The target was a plasmid stabilization protein from unclassified Planctomycetota.

Target sequence: MTFYKIVIKPGAERDLKGIDMAVLPRIAGAIDGLASNPRSTNTQKIKGSAEDYRLRVGSYRILYKIYEKEKVVDVFAIKHRREAYR

Starting nanobody binder, numbered sequentially along the chain: QVQLVESGGGSVQAGGSLRLSCAASGSAASANFMGWYRQAPGKQRELVAAILLGVVTNYADFVKGRFTISRDNAKNTVYLQMNSLKPEDTAVYYCKASRYWGAGGDEAYEYWGQGTQVTVSS

Modelled complex:
């Protein structure tokens, strides 16, 4: 089984601090799950970006890049669905 | 079978400080969610502070910068530094360690400590 290293960028860390504490465990679990499966059925490539993916968690989207050669998942933002544009 | 041990509770005067410790062992040491909850008599248990993925801290609004959660990875121990304590902070404080899976947020496991009493006098 291939595992990816999860990197959480400062912007995503800041986004996490603004999220309701009740939702945080689900978001943390979803991010952690990317280490073993960064391309699940709940993920989509973002239109207009070669490396950007999003993972839906309730009303939130986890935005990340996959660096396949390095085996890194780079989580760069966590946005409410209404705020998650290109 | 005891996976979490809390310590550091006690009695202090208002304005004082206490530092709570929660030592994790076994499966609890690999949790991706660790947090402190509190329960005052006659009230529901409420989340006070959490540390997620070992890096991201979050706090309830009533903390207002008075409490700091941190983790010592070498000791698998989570701390709650409580400053400027108020009588309203009087409660039993519980450590929780959980591991959540996937986008659905299902818990793989959940462990609670036995609790440590914090009493803040006027």
């Amino acid at each position: 089984m291939t595992f990816y290293k999860i990197v959480i960028k400062p912007g995503a860390e800041r986004d996490l601090k603004g999220i309701d504490m009740a939702v945080l465990p689900r978001i943390a679990g979803a991010i952690d799950g990317l280490a073993s499966n960064p391309r699940s059925t709940n993920t989509q490539k973002i239109k207009g970006s070669a490396e950007d993916y999003r993972l839906r968690v309730g009303s939130y989207r986890i935005l990340y890049k996959i660096y396949e050669k390095e085996k890194v998942v780079d989580v760069f933002a966590i946005k409410h669905r209404r705020e998650a544009y290109r | 079978q005891v996976q979490l041990v809390e310590s550091g509770g006690g009695s202090v005067q208002a304005g004082g400080s206490l530092r709570l410790s929660c030592a994790a062992s076994g499966s609890a040491a690999s949790a991706n969610f660790m947090g402190w909850y509190r329960q005052a008599p006659g009230k529901q248990r409420e989340l006070v502070a959490a540390i997620l993925l070992g890096v991201v801290t979050n706090y309830a609004d009533f903390v207002k910068g008075r409490f700091t959660i941190s983790r010592d990875n070498a000791k698998n121990t989570v701390y709650l530094q409580m400053n400027s304590l108020k009588p309203e902070d009087t409660a039993v404080y519980y450590c929780k360690a959980s591991r959540y899976w996937g986008a659905g947020g299902d818990e793989a496991y959940e462990y609670w400590g036995q609790g440590t009493q914090v009493t803040v006098s006027s």

Nothing was measured at the bench: all structures and all effects on binding were computed predictions.

The first design made the replacements V56L, Y100T and G104M in the starting nanobody, which served as the template. In CDR2, V56 had rested against target L16, while in CDR3, Y100 had covered target P25 and G104 had grazed target R26. The calculation disfavored the combination. It could not place the binder reliably, so there were no new contacts to read. Removing the aromatic ring from target P25 was one plausible cost.

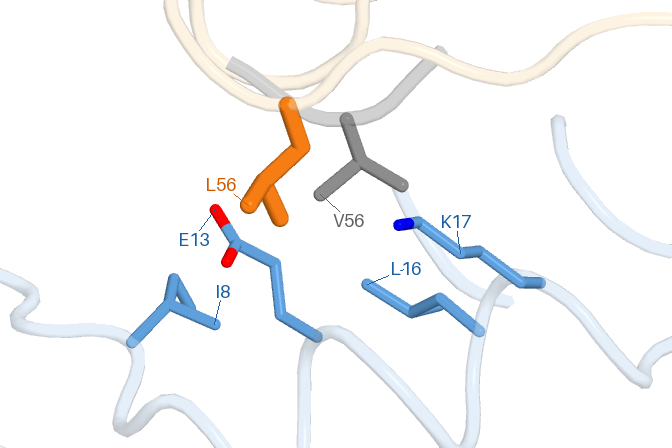
V56L is shown with the old side chain in gray, the new one in orange, and target I8, E13, L16 and K17 in blue. These views use one predicted model apiece and draw its polar contacts as dashes; the text goes by what most predictions agree on, which may be fewer bonds.

R99G and G102L were tried next, both in CDR3. R99 had formed a salt bridge with target D32, and the backbone of G102 had hydrogen-bonded to the backbone of target G29 and A30. This pair was disfavored, and its position on the target was uncertain. Glycine lets main chains approach closely, so leucine may have obstructed that approach, although the loss of arginine could also have contributed.

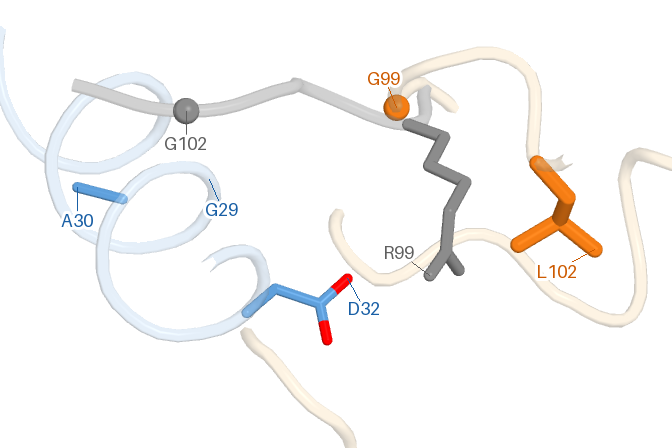
G102L and R99G are laid onto the template's pose beside target G29, A30 and D32.

The third design combined L52G, T57P and A103G. Binder L52 had lain against target L24 and A28, T57 had hydrogen-bonded to target K17, and A103 had brushed a patch including target A30, N42 and V57. The template was favored over this design, which found no dependable binding geometry. Glycine at 52 removed a hydrophobic side chain and proline restricted the CDR2 backbone, either of which might have unsettled the loop.

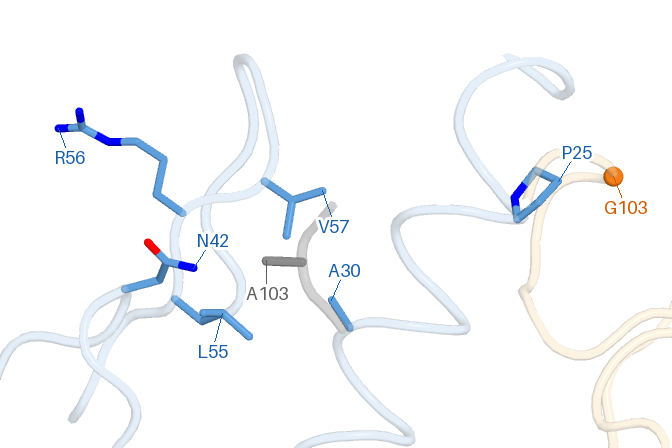
A103G is superimposed on the template's pose near target A30, N42, L55, R56 and V57.

L52Q and Y100A altered the leucine facing target L24 and A28 and the tyrosine over target P25. The result was disfavored by the calculation, with no trustworthy placement. A polar amide and a small methyl group probably covered this nonpolar stretch of helix less well than the original side chains.

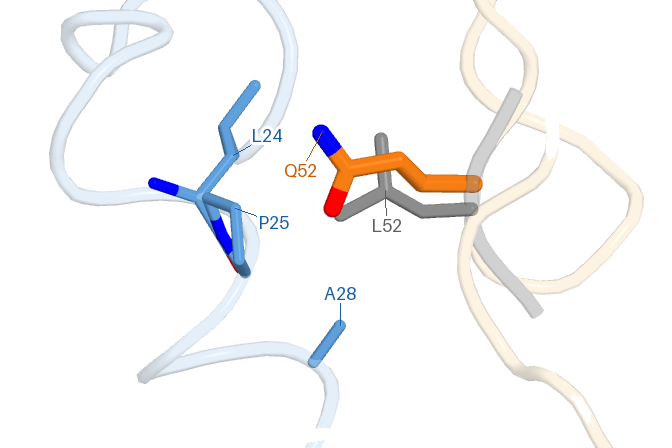
L52Q is shown with target L24, P25 and A28.

Another design paired L52Y, again at the contact with target L24 and A28, with N58V. Binder N58 had hydrogen-bonded to the backbone of target L16 and leaned on target M21 and L24. The calculation disfavored the pair. Without a well-defined complex, the cost could not be assigned to either replacement.

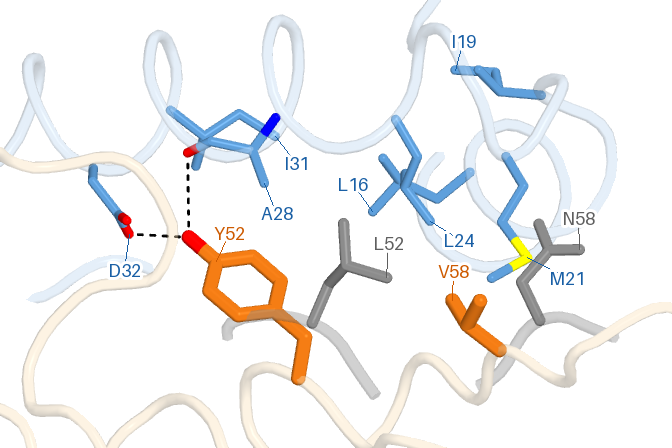
N58V and L52Y appear with target residues including L16, M21, L24 and A28.

The sixth design carried S30R, N58I and W101I. S30 in CDR1 had made no lasting contact, W101 had only skimmed target G29, and N58 had sat among target L16, M21 and L24. This set was favored and became the template. I58 lay against target L16, K17 and L24, whereas R30 and I101 had no steady partners. Elsewhere, Y100 gained contact with target R26, and the A103 backbone hydrogen-bonded to target N42. The bonds from T57 to target K17 and from G102 to target A30 disappeared, as did the R99 salt bridge. Isoleucine plausibly suited its largely hydrophobic surroundings, but its effect was not isolated.

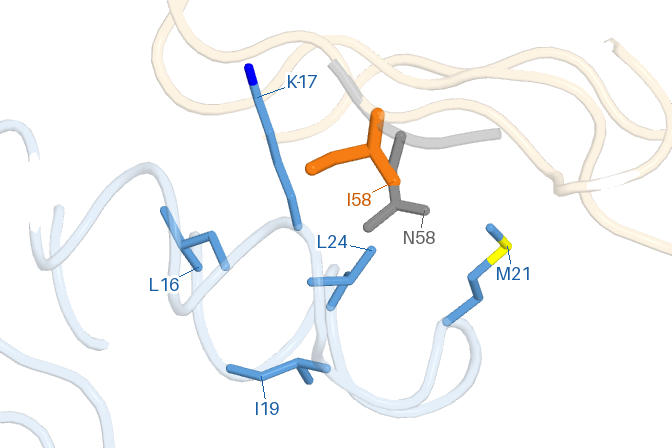
N58I is shown among target L16, K17, I19, M21 and L24.

F33Y and V55I were then made on this template. F33 in CDR1 had touched target L24 and P25, while V55 in CDR2 had lacked a regular partner. The calculation favored the design, and both replacements were carried forward. Y33 kept the same contacts, and the longer I55 just reached target I6 and I8. That extra hydrophobic reach may have helped, although such small contact changes did not clearly explain the gain.

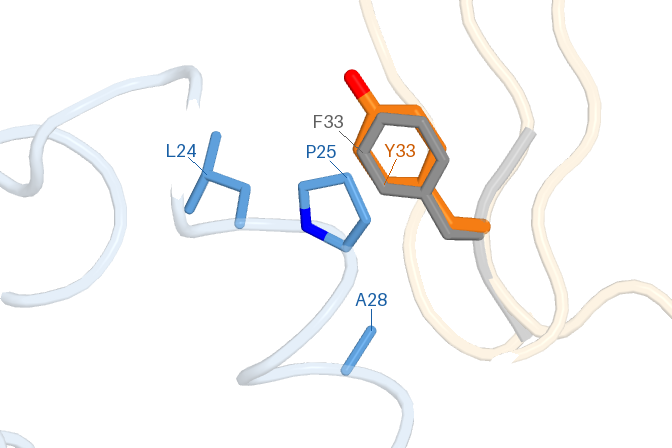
F33Y is shown beside target L24, P25 and A28.

The eighth design introduced L53H and A103H. Binder L53 had nestled against target I31 and D32, and A103 had lightly touched target S40 and N42. It was strongly disfavored, and the binder no longer had a reliable placement. A polar imidazole may have been a poor substitute for leucine beside target I31, with added bulk in CDR3 another possible cost.

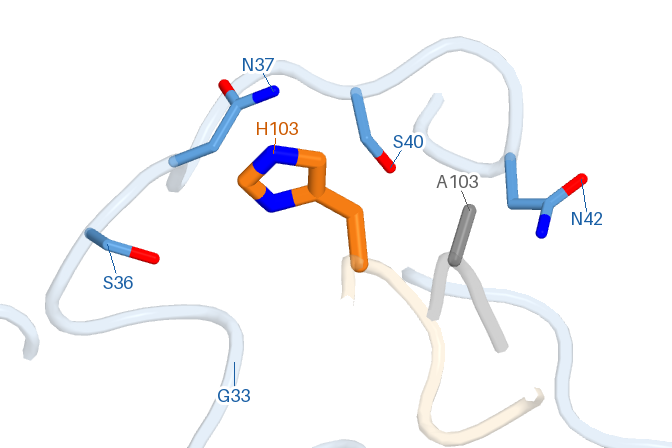
A103H appears with target G33, S36, N37, S40 and N42.

N32R came together with L52Q. Binder N32 had rested on target D32 and hydrogen-bonded to it, while L52 still met target L24 and A28. The calculation disfavored this design by a wide margin and left its orientation unresolved. Arginine near aspartate might have seemed attractive, but a salt bridge needs suitable geometry. The long side chain may not have fitted, and glutamine again put a polar group against a nonpolar patch.

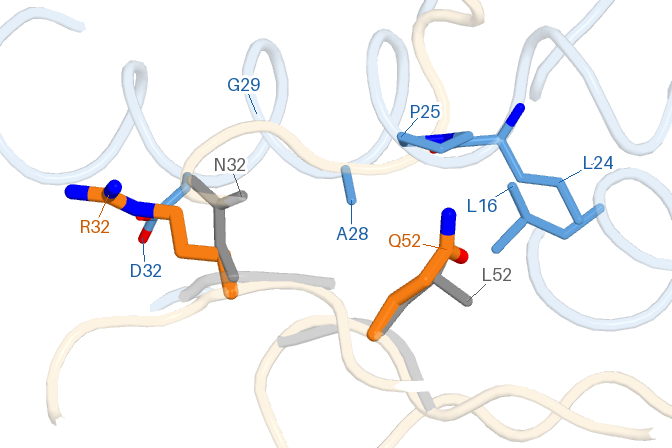
N32R and L52Q are laid onto the template's pose near target L24, A28, G29 and D32.

In the tenth design, Y33R replaced the ring lying on target L24 and P25, and G105N replaced a glycine at the edge of target R26. These replacements were heavily disfavored, and no convincing complex emerged. Arginine may have fitted poorly where the ring had sat, or asparagine may have changed the shape of CDR3.

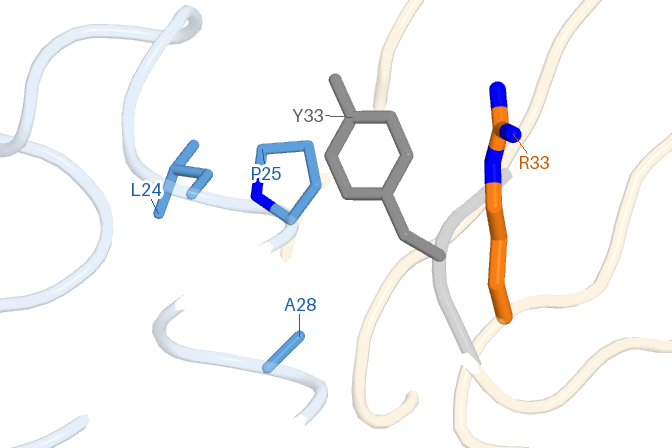
Y33R is shown with target L24, P25 and A28.

I55F was tested alone, at a position where isoleucine had made glancing contact with target I6 and I8. The calculation neither favored nor disfavored it, so the template kept I55. F55 settled against target I8, but L52 lost contact with target L24 and V56 with target L16. The larger ring seemed to trade packing in one place for packing in another.

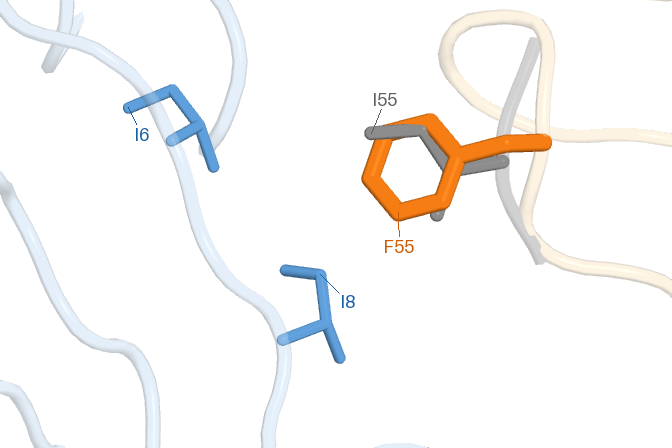
I55F is shown next to target I6 and I8.

L52Y and L53I changed neighboring CDR2 leucines, the first facing target L24 and A28 and the second target I31 and D32. The template was strongly favored over this design, whose binding geometry remained uncertain. Isoleucine is as large as leucine but branches closer to the backbone, so shape at 53 could have mattered, though this design alone could not separate the replacements.

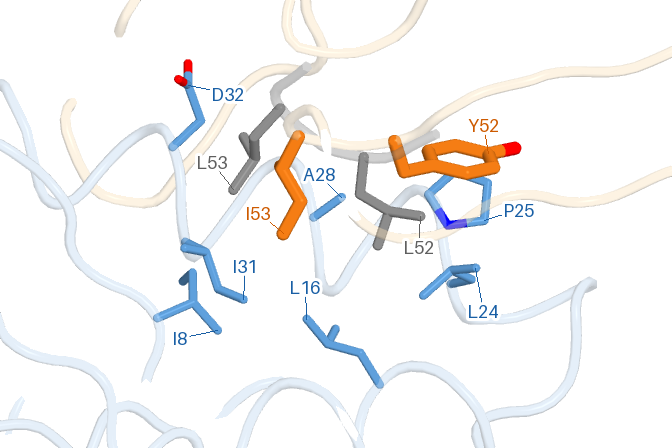
L53I and L52Y appear with target residues including L24, A28, I31 and D32.

The next design combined Y33Q, K96A and A103N. Y33 had contacted target L24 and P25, K96 had made no consistent contact, and A103 had grazed target S40 and N42. The calculation sharply disfavored it and could not settle on a placement. The cause was unclear, since even K96, away from the target, might have helped support CDR3.

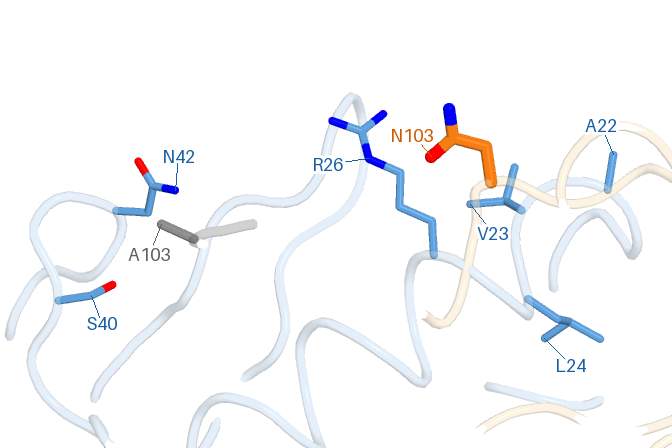
A103N is superimposed on the template's pose near target R26, S40 and N42.

L53R and G104K each added a positive charge. L53 had pressed against target I31 and D32, and the G104 backbone had hydrogen-bonded to target R26. This design was strongly disfavored, with no dependable model of the complex. Arginine may have lost leucine's hydrophobic fit despite the nearby target D32, while lysine could have strained the loop or repelled target R26.

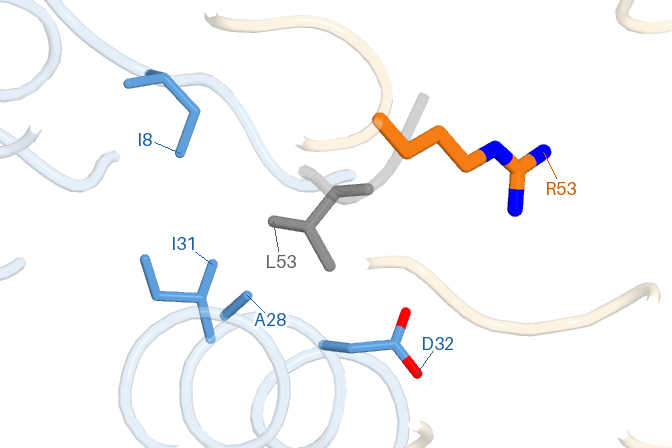
L53R is shown with target I8, A28, I31 and D32.

L52M and L53G returned to the leucines that had covered target L24, A28, I31 and D32. The calculation disfavored them by a large margin, although this time the contacts could be read. M52 met target L16 and A28, G53 had no stable contact, and V56 lost its hold on target E13. Removal of the side chain at 53 was the likeliest cost, but methionine was not tested separately.

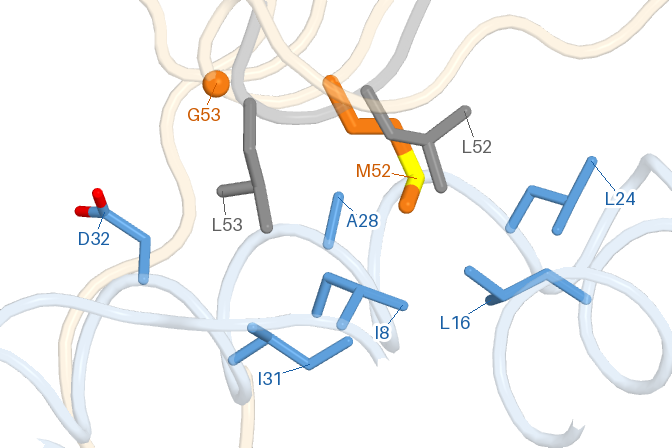
L52M and L53G are shown among target I8, L16, L24, A28, I31 and D32.

The sixteenth design made L52Y by itself, replacing the leucine on target L24 and A28. It was favored by the calculation and became the template. The binder shifted, bringing Y52 against target L24 and P25, L53 against target L16, and I55 against target I8 and E13. Meanwhile, Y33 left target L24 and P25, and framework L47 left target M21. The new ring apparently took over the role of Y33 and let CDR2 engage more broadly. Because the same replacement had been strongly disfavored alongside L53I on the same template, the comparison pointed to isoleucine at 53 as the problem in that pair.

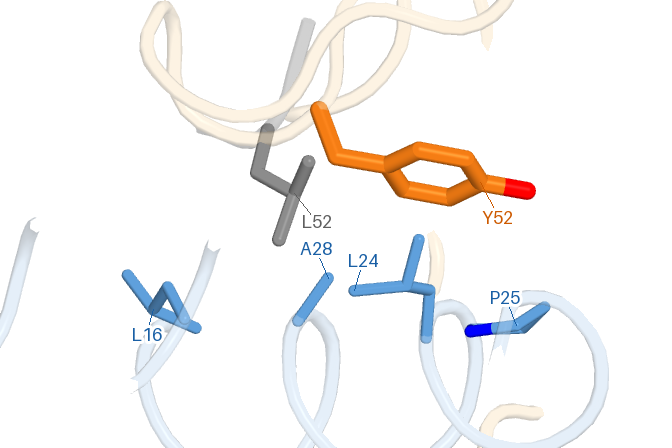
L52Y is shown with target L16, L24, P25 and A28.

Y100R and A103E followed. In the shifted complex, Y100 had lain on target P25, and the A103 backbone had hydrogen-bonded to target R26. The calculation strongly disfavored the pair. Yet both interactions survived, and E103 also hydrogen-bonded to target N42 and touched target V57. The contacts therefore did not explain the result, although the cost of partly removing charged groups from water was one possibility.

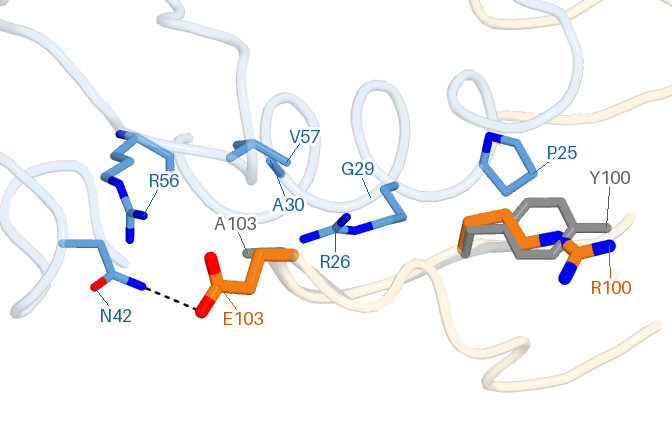
A103E and Y100R appear with target residues including P25, R26, N42 and V57.

Y33K and D106Y changed binder residues that had no persistent target contact in the template. This design was favored, and both replacements were kept. Neither new side chain engaged the target steadily, but N32 gained a hydrogen bond to the backbone of target A28, L53 reached target I8, and A103 reached target V57. The benefit was presumably indirect, perhaps through loop conformation, and could not be credited to either replacement. Position 33 may have tolerated a charge because Y52 now covered its former patch.

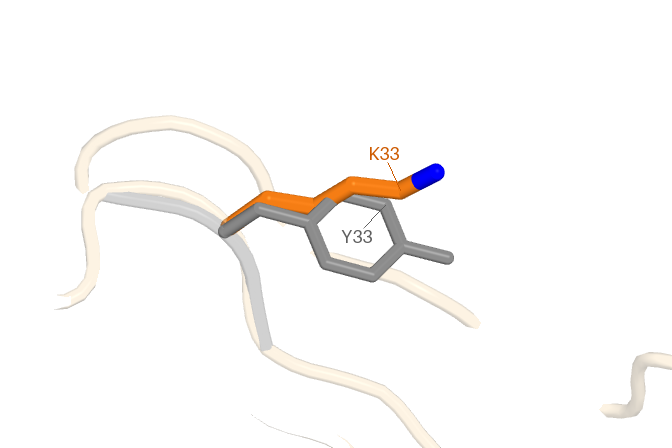
Y33K is shown with no target residue close enough to be drawn.

That design was the best overall, and the calculation strongly favored it over the starting nanobody, with a confidently predicted interface. It carried S30R, F33K (by way of Y33), L52Y, V55I, N58I, W101I and D106Y.

Final sequence: QVQLVESGGGSVQAGGSLRLSCAASGSAARANKMGWYRQAPGKQRELVAAIYLGIVTIYADFVKGRFTISRDNAKNTVYLQMNSLKPEDTAVYYCKASRYIGAGGYEAYEYWGQGTQVTVSS

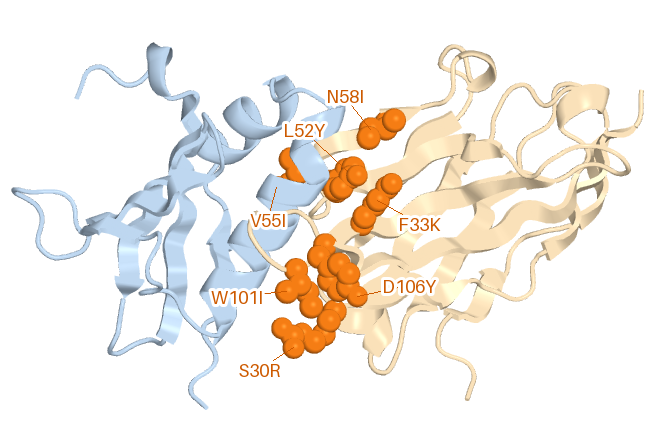
The whole final complex is shown with the target in pale blue, the binder in pale orange, and side chains that differ from the start as orange spheres.

Against this target, the predictions favored a hydrophobic CDR2 spread over the helical surface and the nearby strand. This meant tyrosine at 52 on target L24 and P25, and leucine at 53 on target I8, L16 and A28. Aliphatic I55 and V56 covered the region around target L16 and K17, while I58 met target M21. Around that core, binder N32 hydrogen-bonded to the backbone of target A28, and aromatic Y100 covered target P25. Small G102 and A103 allowed backbone hydrogen bonds to target G29 and R26, respectively. R99 paired with target D32 in the final complex, although an earlier favored design had lacked that salt bridge.

The predictions argued against glycine or glutamine at binder position 52, loss of the ring at 100, and larger side chains at 102 through 105. Every design that replaced L53 was strongly disfavored, even with isoleucine. These warnings came from combined replacements, however, and L52Y showed that a residue present in disfavored combinations could still improve predicted binding on its own.